The target is the bacterial mRNA interferase YafQ.

Target sequence: MLTPVYTRQFERDTKRMKKRGKNLDKLKIIIRSIVSEEPLDAIHRDHKLIGNWKGRRECHIETDWLLIYMVESDRVVFERTGTHSDLFQL

Starting binder: EEEEEDEEEDLEEMGAFVDLFAEDFREKGKERYEDLVERAREALRAGNRKRFDYLMFFIMIADAEE

Predicted complex (target, then binder):
Amino acid sequence: MLTPVYTRQFERDTKRMKKRGKNLDKLKIIIRSIVSEEPLDAIHRDHKLIGNWKGRRECHIETDWLLIYMVESDRVVFERTGTHSDLFQL
Amino acid sequence: EEEEEDEEEDLEEMGAFVDLFAEDFREKGKERYEDLVERAREALRAGNRKRFDYLMFFIMIADAEE
Repeated sequence: MLTPVYTRQFERDTKRMKKRGKNLDKLKIIIRSIVSEEPLDAIHRDHKLIGNWKGRRECHIETDWLLIYMVESDRVVFERTGTHSDLFQL
Repeated sequence: EEEEEDEEEDLEEMGAFVDLFAEDFREKGKERYEDLVERAREALRAGNRKRFDYLMFFIMIADAEE
């Protein structure tokens, strides 16, 4: 079991997604799997990021609902969640 | 630039985060989790970020098991 850490931006991102009508249960299931070090189902397409996000991982809660997180030695940092536009369009 | 306001803004945002899940519980008729929510708020008031994050995880998995 990793130690979970939620960044301030992740907390704001989660609130935004709930206000948009997203089902937080989907997020909770994925967080549980990551914290428990259980493999994510292939449908979530979990993978490493590159470039500015090097060292982070991304998975798909839904087709256009992403979770960006970083696994360190004994903790996991949940950094961002949202659509591709939210996270990669600056 | 601004590095010192983190404590107050953190507390507000962490409070909003726990409230988000508390509202989700009420929408689903899961008020039995109010004790966990209150413990998370107590950890927040005590400035114990690690305990807060730990309790938020239990809040998440308790709901996910149902």

Nothing here has been measured in a lab: every structure and every effect on binding is a computer prediction.

The first variant makes the substitution p.Phe17Asn in the starting binder, our initial baseline, and predicted binding goes down sharply. Phe17 sits on the binder's first helix, with its ring nestled against Tyr6, Phe10, Glu11 and Thr14 of the target. With asparagine there, the model cannot place the binder with any confidence. A small polar amide is probably a poor substitute for a broad hydrophobic ring on this partly aromatic surface.

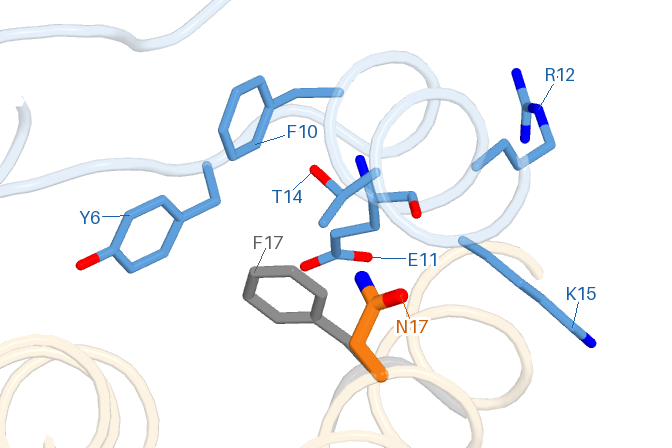
The p.Phe17Asn variant laid onto the baseline's pose, with the old side chain in gray, the new one in orange, and target residues including Tyr6, Phe10, Glu11 and Thr14 in blue. Only one of the repeated predictions is pictured each time, with dashes for its possible hydrogen bonds; only those that persist from model to model count as bonds in the text.

Pairing p.Phe17Ser with p.Asp24Phe severely compromises predicted affinity for the target. This variant gives up the same ring, along with a first-helix aspartate that forms salt bridges to the target's Lys18 and Lys28, and no dependable complex emerges. Losing Phe17 could be enough to explain the result, given how asparagine fares, but the effects of the two substitutions cannot be separated.

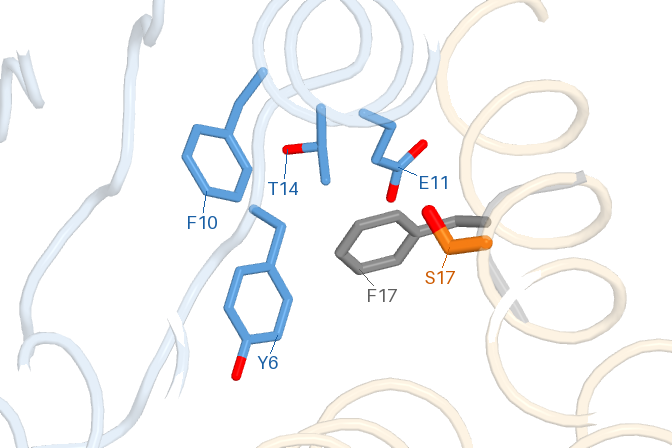
The p.Phe17Ser substitution, overlaid on the baseline's pose, beside target residues Tyr6, Phe10, Glu11 and Thr14.

The p.Phe57Val form of the binder is expected to grip the target less tightly. Phe57, on the third helix, lies against the target's Met1, Arg32 and Val35, while the valine variant's position on the target is uncertain. Valine is still hydrophobic but much shorter, which suggests that this patch calls for reach as well as a greasy surface.

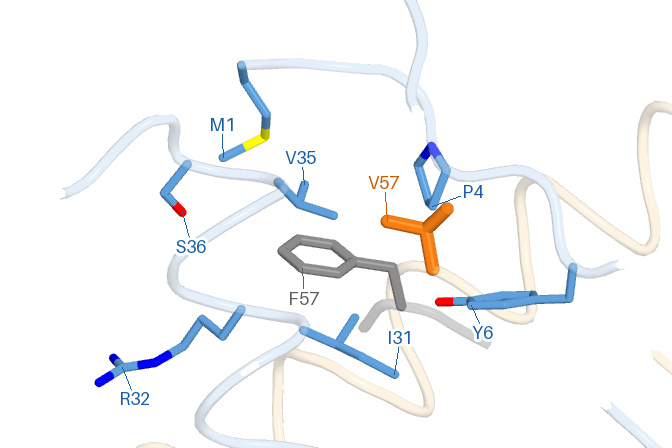
A close-up of p.Phe57Val among target residues including Met1, Ile31, Arg32 and Val35.

Modeled next is p.Ile61Glu, and it appears to impair binding badly. In the baseline, Ile61 on the third helix rests against the target's Arg32. A glutamate might seem a natural partner for arginine, but this variant yields no trustworthy arrangement in which to look for that pairing. One possibility is that the binder, as it stands, cannot spare the hydrophobic contact.

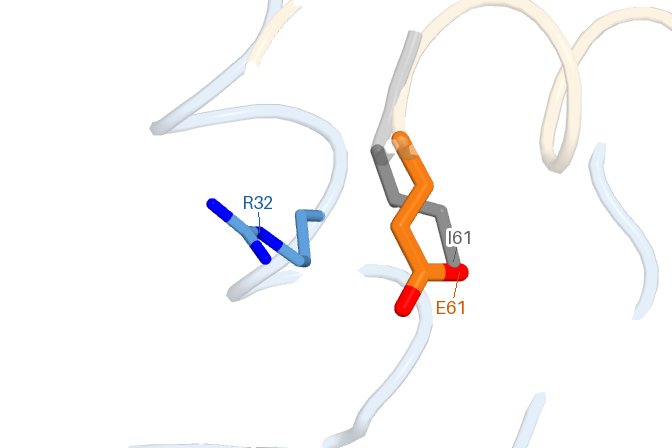
The p.Ile61Glu substitution next to the target's Arg32.

With p.Lys28Asn, computed binding goes down. The binder's Lys28, on the first helix, forms a salt bridge with the target's Asp25 while sitting close to a like charge, the target's own Lys28. Neutral asparagine removes both the attraction and the repulsion. Because the variant cannot be placed reliably, the contacts do not settle why that trade is unfavorable.

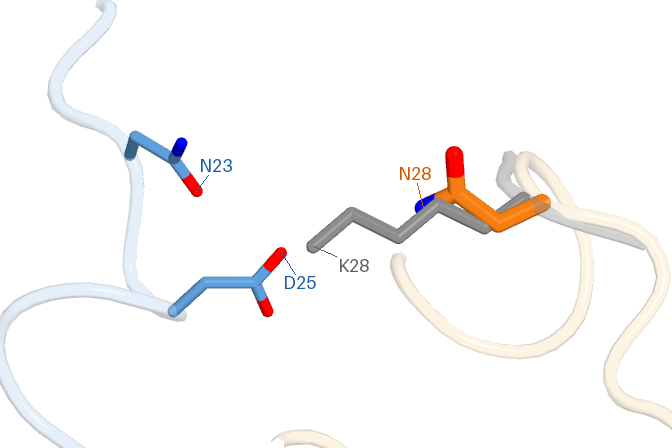
The p.Lys28Asn variant superimposed on the baseline's pose, near target residues Asn23 and Asp25.

The p.Arg49Gly substitution is predicted to cost a great deal of affinity. Arg49 has no consistent contact with the target in this baseline, and the glycine variant has no well-defined docking, so the contacts offer no explanation. The position does lie within the third helix, and glycine's flexibility tends to destabilize helices, which may contribute.

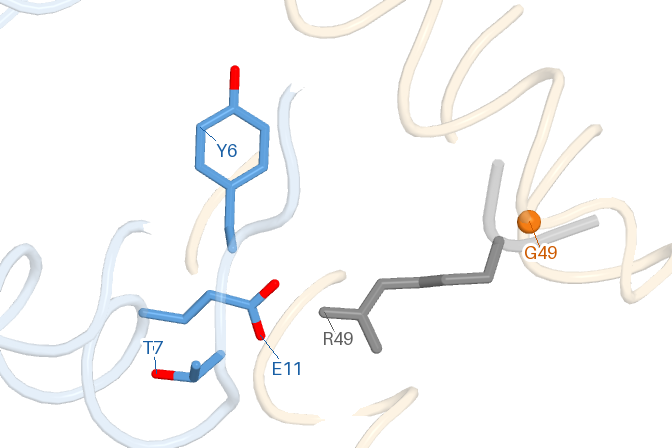
The p.Arg49Gly variant laid onto the baseline's pose, with target residues Tyr6, Thr7 and Glu11.

Carrying p.Asp63Trp, the binder holds the target less tightly in the prediction. Asp63, on the third helix, lies against the target's Lys28 and forms a salt bridge with it, though it is also near the like-charged Asp25 of the target. With tryptophan, the model is unsure where the binder belongs. The lost charge pair probably matters, and a bulky ring may be awkward among these charged side chains.

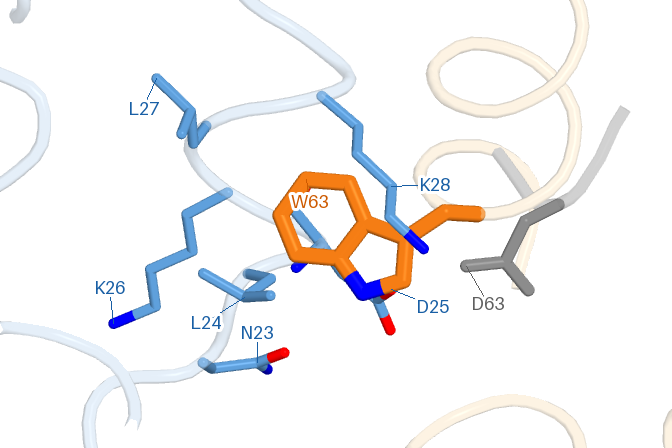
The p.Asp63Trp variant overlaid on the baseline's pose, alongside the target stretch from Asn23 to Lys28.

The substitution modeled here is p.Phe21Ile, and it appears to weaken binding. Phe21 sits one helical turn from Phe17 and presses against the target's Leu24 and Lys28. Isoleucine keeps the hydrophobic character, yet no convincing complex results. Its short, branched shape may fail to cover the surface that the flat ring reaches.

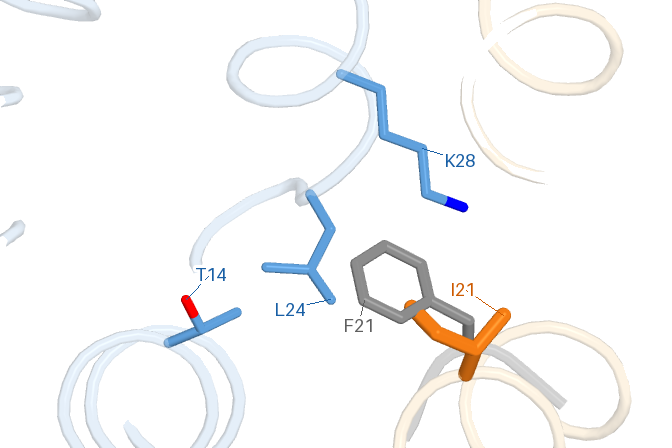
A close-up of p.Phe21Ile with target residues Thr14, Leu24 and Lys28.

What happens to predicted binding with p.Leu20Phe is that it falls steeply. Leu20, on the first helix, fits among the target's Thr14, Lys15, Lys18 and Leu24. Lysines can suit a hydrophobic neighbor because their charge sits at the end of a long hydrocarbon chain. The phenylalanine variant finds no clear seat on the target, perhaps because a larger, rigid ring crowds this space.

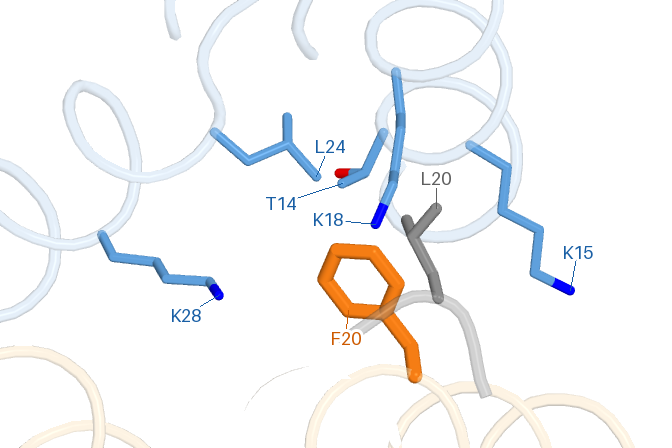
The p.Leu20Phe substitution amid target residues including Thr14, Lys15, Lys18 and Leu24.

Together, p.Arg49Trp and p.Asp53Val greatly reduce computed affinity. Both are on the third helix, where Arg49 has no stable partner in the baseline and Asp53 leans on the target's Tyr6, close to the like charge of its Glu11. Removing that repulsion sounds helpful, but the resulting complex is too uncertain to interpret. The bulk of tryptophan, valine's modest liking for helices or a disturbed Tyr6 contact could each be responsible.

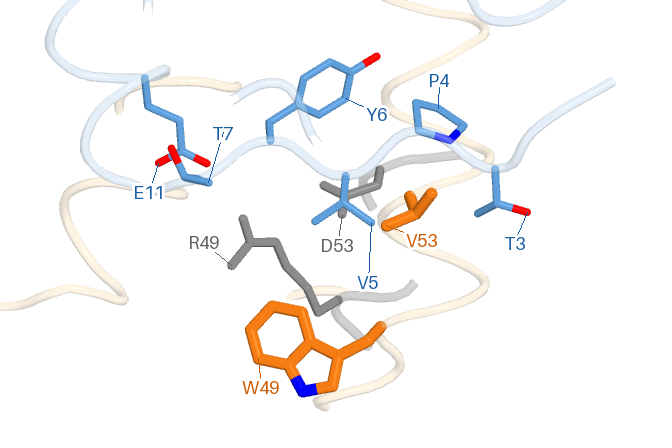
The p.Arg49Trp and p.Asp53Val substitutions with target residues including Val5, Tyr6, Thr7 and Glu11.

The p.Lys50Ala form is predicted to grip the target about as tightly as the baseline does. Neither lysine nor alanine makes a lasting contact from this third-helix position, and alanine is comfortable in a helix, so there seems little to lose or gain. The substitution is not carried forward.

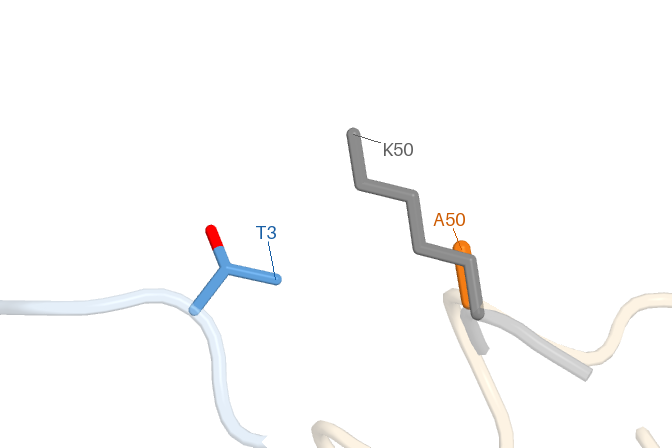
A close-up of p.Lys50Ala with the target's Thr3.

When p.Glu66Gln is modeled, it appears to leave binding essentially unaffected. This residue lies in the loop at the binder's C-terminal end, and neither the acid nor the amide engages the target in a sustained way. The starting design remains the baseline.

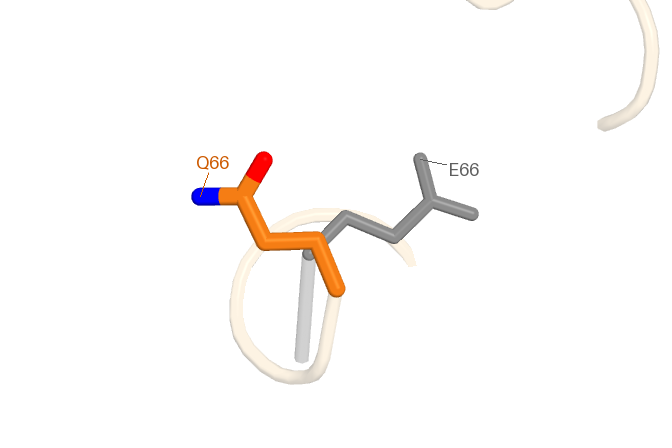
The p.Glu66Gln substitution, with no target residue close enough to be drawn.

With p.Phe21Val, predicted binding drops. The ring that meets the target's Leu24 and Lys28 is gone again, and so is any clear placement of the binder. Valine and isoleucine are both smaller than phenylalanine and both branch close to the backbone, so lost reach, a less stable helix or both could account for the two results.

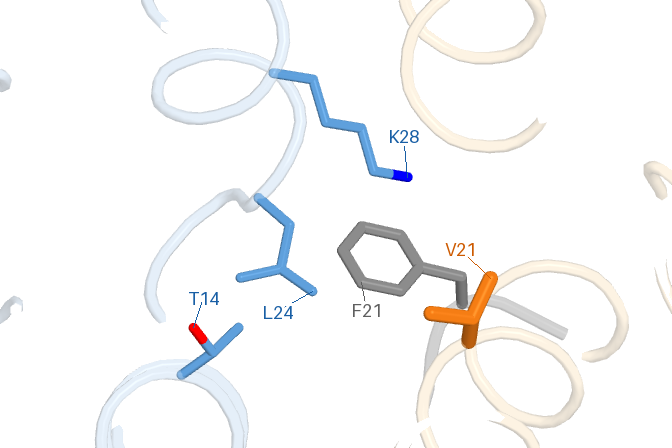
The p.Phe21Val substitution facing target residues Thr14, Leu24 and Lys28.

The p.Asp10Glu substitution boosts predicted affinity for the target. Asp10, on the first helix, touches the target's Arg8 and forms a salt bridge with it. The longer glutamate keeps the touch but loses the bridge, and the binder's Glu13 switches from lying against Arg8 to pairing with its charge. Farther away, the binder's Asp53 gains a contact with the target's Val5 and a hydrogen bond to the backbone of its Tyr6, while the binder's Glu27 loses a salt bridge to the target's Lys18. The benefit may therefore come from a small resettling of the whole interface. This variant becomes the baseline.

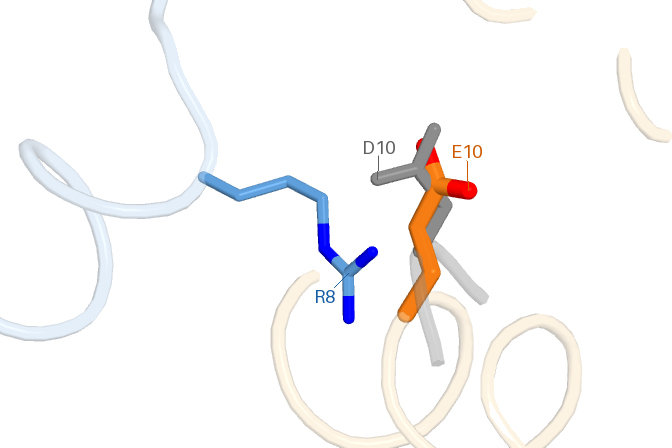
A close-up of p.Asp10Glu beside the target's Arg8.

With p.Ala64Leu added, the binder is expected to grip the target more tightly. Ala64, near the end of the third helix, only grazes the target's Arg32, whereas leucine settles against its Lys28, Ile29 and Arg32. The longer side chain probably fills unused space, burying itself against the isoleucine and the hydrocarbon stems of the basic residues. It joins p.Asp10Glu in the baseline.

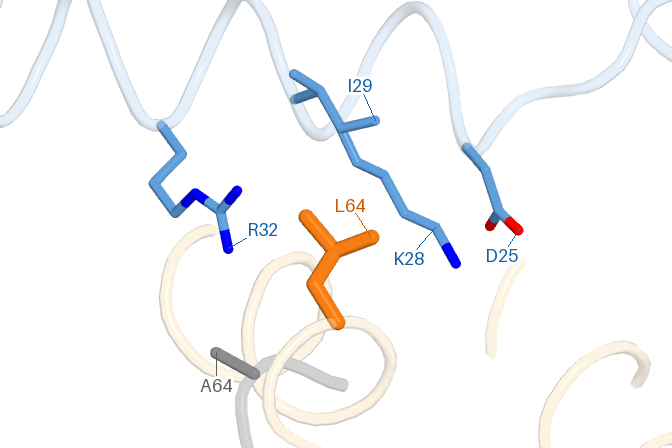
The p.Ala64Leu substitution with target residues Asp25, Lys28, Ile29 and Arg32.

What is modeled in this case is p.Lys28Arg together with p.Ile61Glu, and the pair appears to enhance binding. Glu61 stays against the target's Arg32, as isoleucine does, and adds a salt bridge to it. The binder's new Arg28 has no regular partner, so both the bridge to the target's Asp25 and the repulsion from the target's Lys28 disappear. The binder's Asp24 also loses its bridge to the target's Lys28 and its unfavorable closeness to Asp25, and the binder's Leu64 no longer meets Arg32.

Both substitutions enter the baseline, even though p.Ile61Glu alone is predicted to be very damaging in the starting design. Perhaps Leu64 now supplies enough hydrophobic contact to free position 61 for a charge pair. Glu10 and Arg28 also distinguish this binder from that earlier variant, however, so the reversal cannot be assigned to any one change.

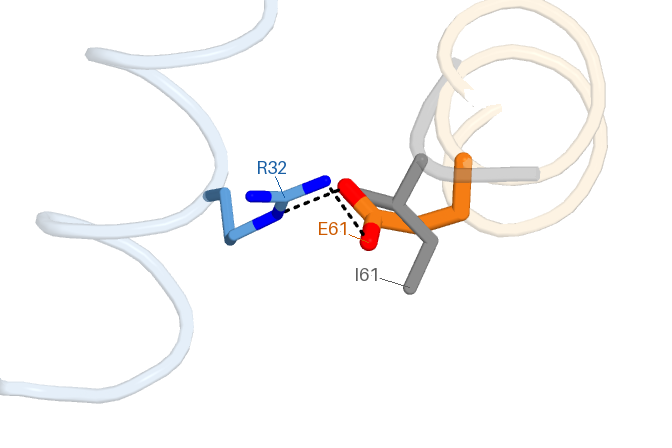
The p.Ile61Glu substitution in the paired variant, beside the target's Arg32.

With p.Asp6Glu and p.Arg49Lys, predicted binding stays about where it is. On the binder's first helix, either acid at position 6 forms a salt bridge with the target's Arg8. In the current baseline, Arg49 hydrogen bonds to the backbone of the target's Tyr6 and pairs with its Glu11, and lysine does the same. Preserved charges and contacts probably explain the even result, and neither substitution is kept.

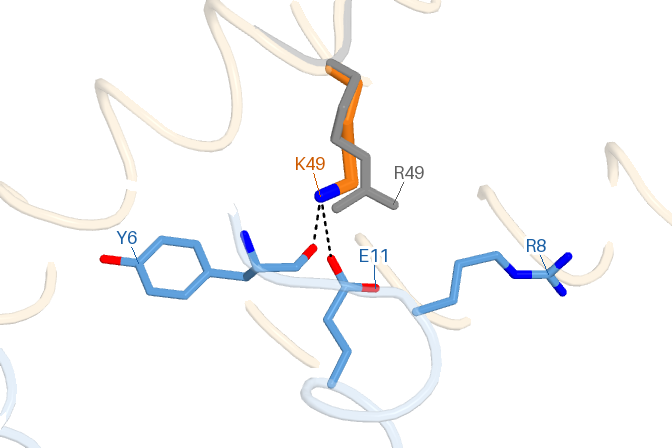
The p.Arg49Lys substitution with target residues Tyr6, Arg8 and Glu11.

The best design overall carries p.Asp10Glu, p.Lys28Arg, p.Ile61Glu and p.Ala64Leu. It is predicted to bind far better than the starting binder, and its interface is modeled with confidence.

Final binder: EEEEEDEEEELEEMGAFVDLFAEDFRERGKERYEDLVERAREALRAGNRKRFDYLMFFIMEADLEE

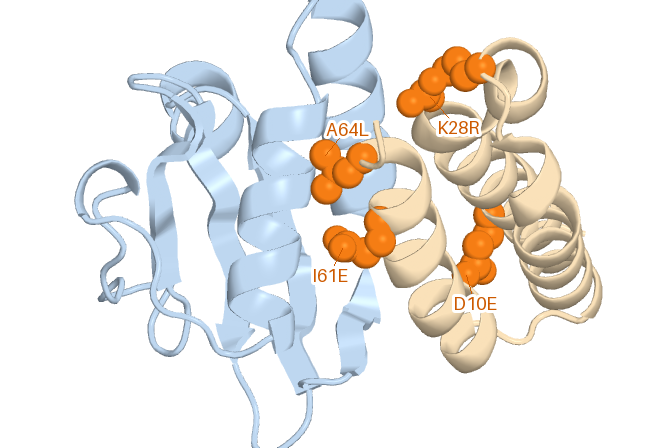
The whole final complex, with the target in pale blue, the binder in pale orange and the side chains that differ from the start as orange spheres.

What the predictions favor against YafQ is a hydrophobic face built from the binder's first and third helices. On the first, that means phenylalanine at 17 against the target's Tyr6 and Phe10, leucine at 20 against its Thr14, Lys15 and Lys18, and phenylalanine at 21 against its Leu24 and Lys28. On the third, it means a large ring at 57 reaching the target's Met1 and Val35, and leucine at 64 reaching its Ile29. The binder's Met56 and Met60 also line this face, though neither is varied here.

Around that face, the predictions favor complementary charges. Acidic binder residues at 6, 10 and 13 gather around the target's Arg8, with Glu13 also reaching its Arg12, and Asp63 pairs with the target's Lys28. Position 49 takes either arginine or lysine to meet the target's Glu11 and, alongside the binder's Asp53, hydrogen bond to the Tyr6 backbone. Glutamate at 61 suits the target's Arg32, but is favored here only in a binder that also has Glu10, Arg28 and Leu64.

The changes to avoid, as modeled in the starting design, are small polar residues at binder position 17, shorter branched ones at 21 or 57, phenylalanine at 20, asparagine at 28, glycine at 49 and tryptophan at 63. The predicted gains come from keeping the central hydrophobic residues intact and refining the edges around them.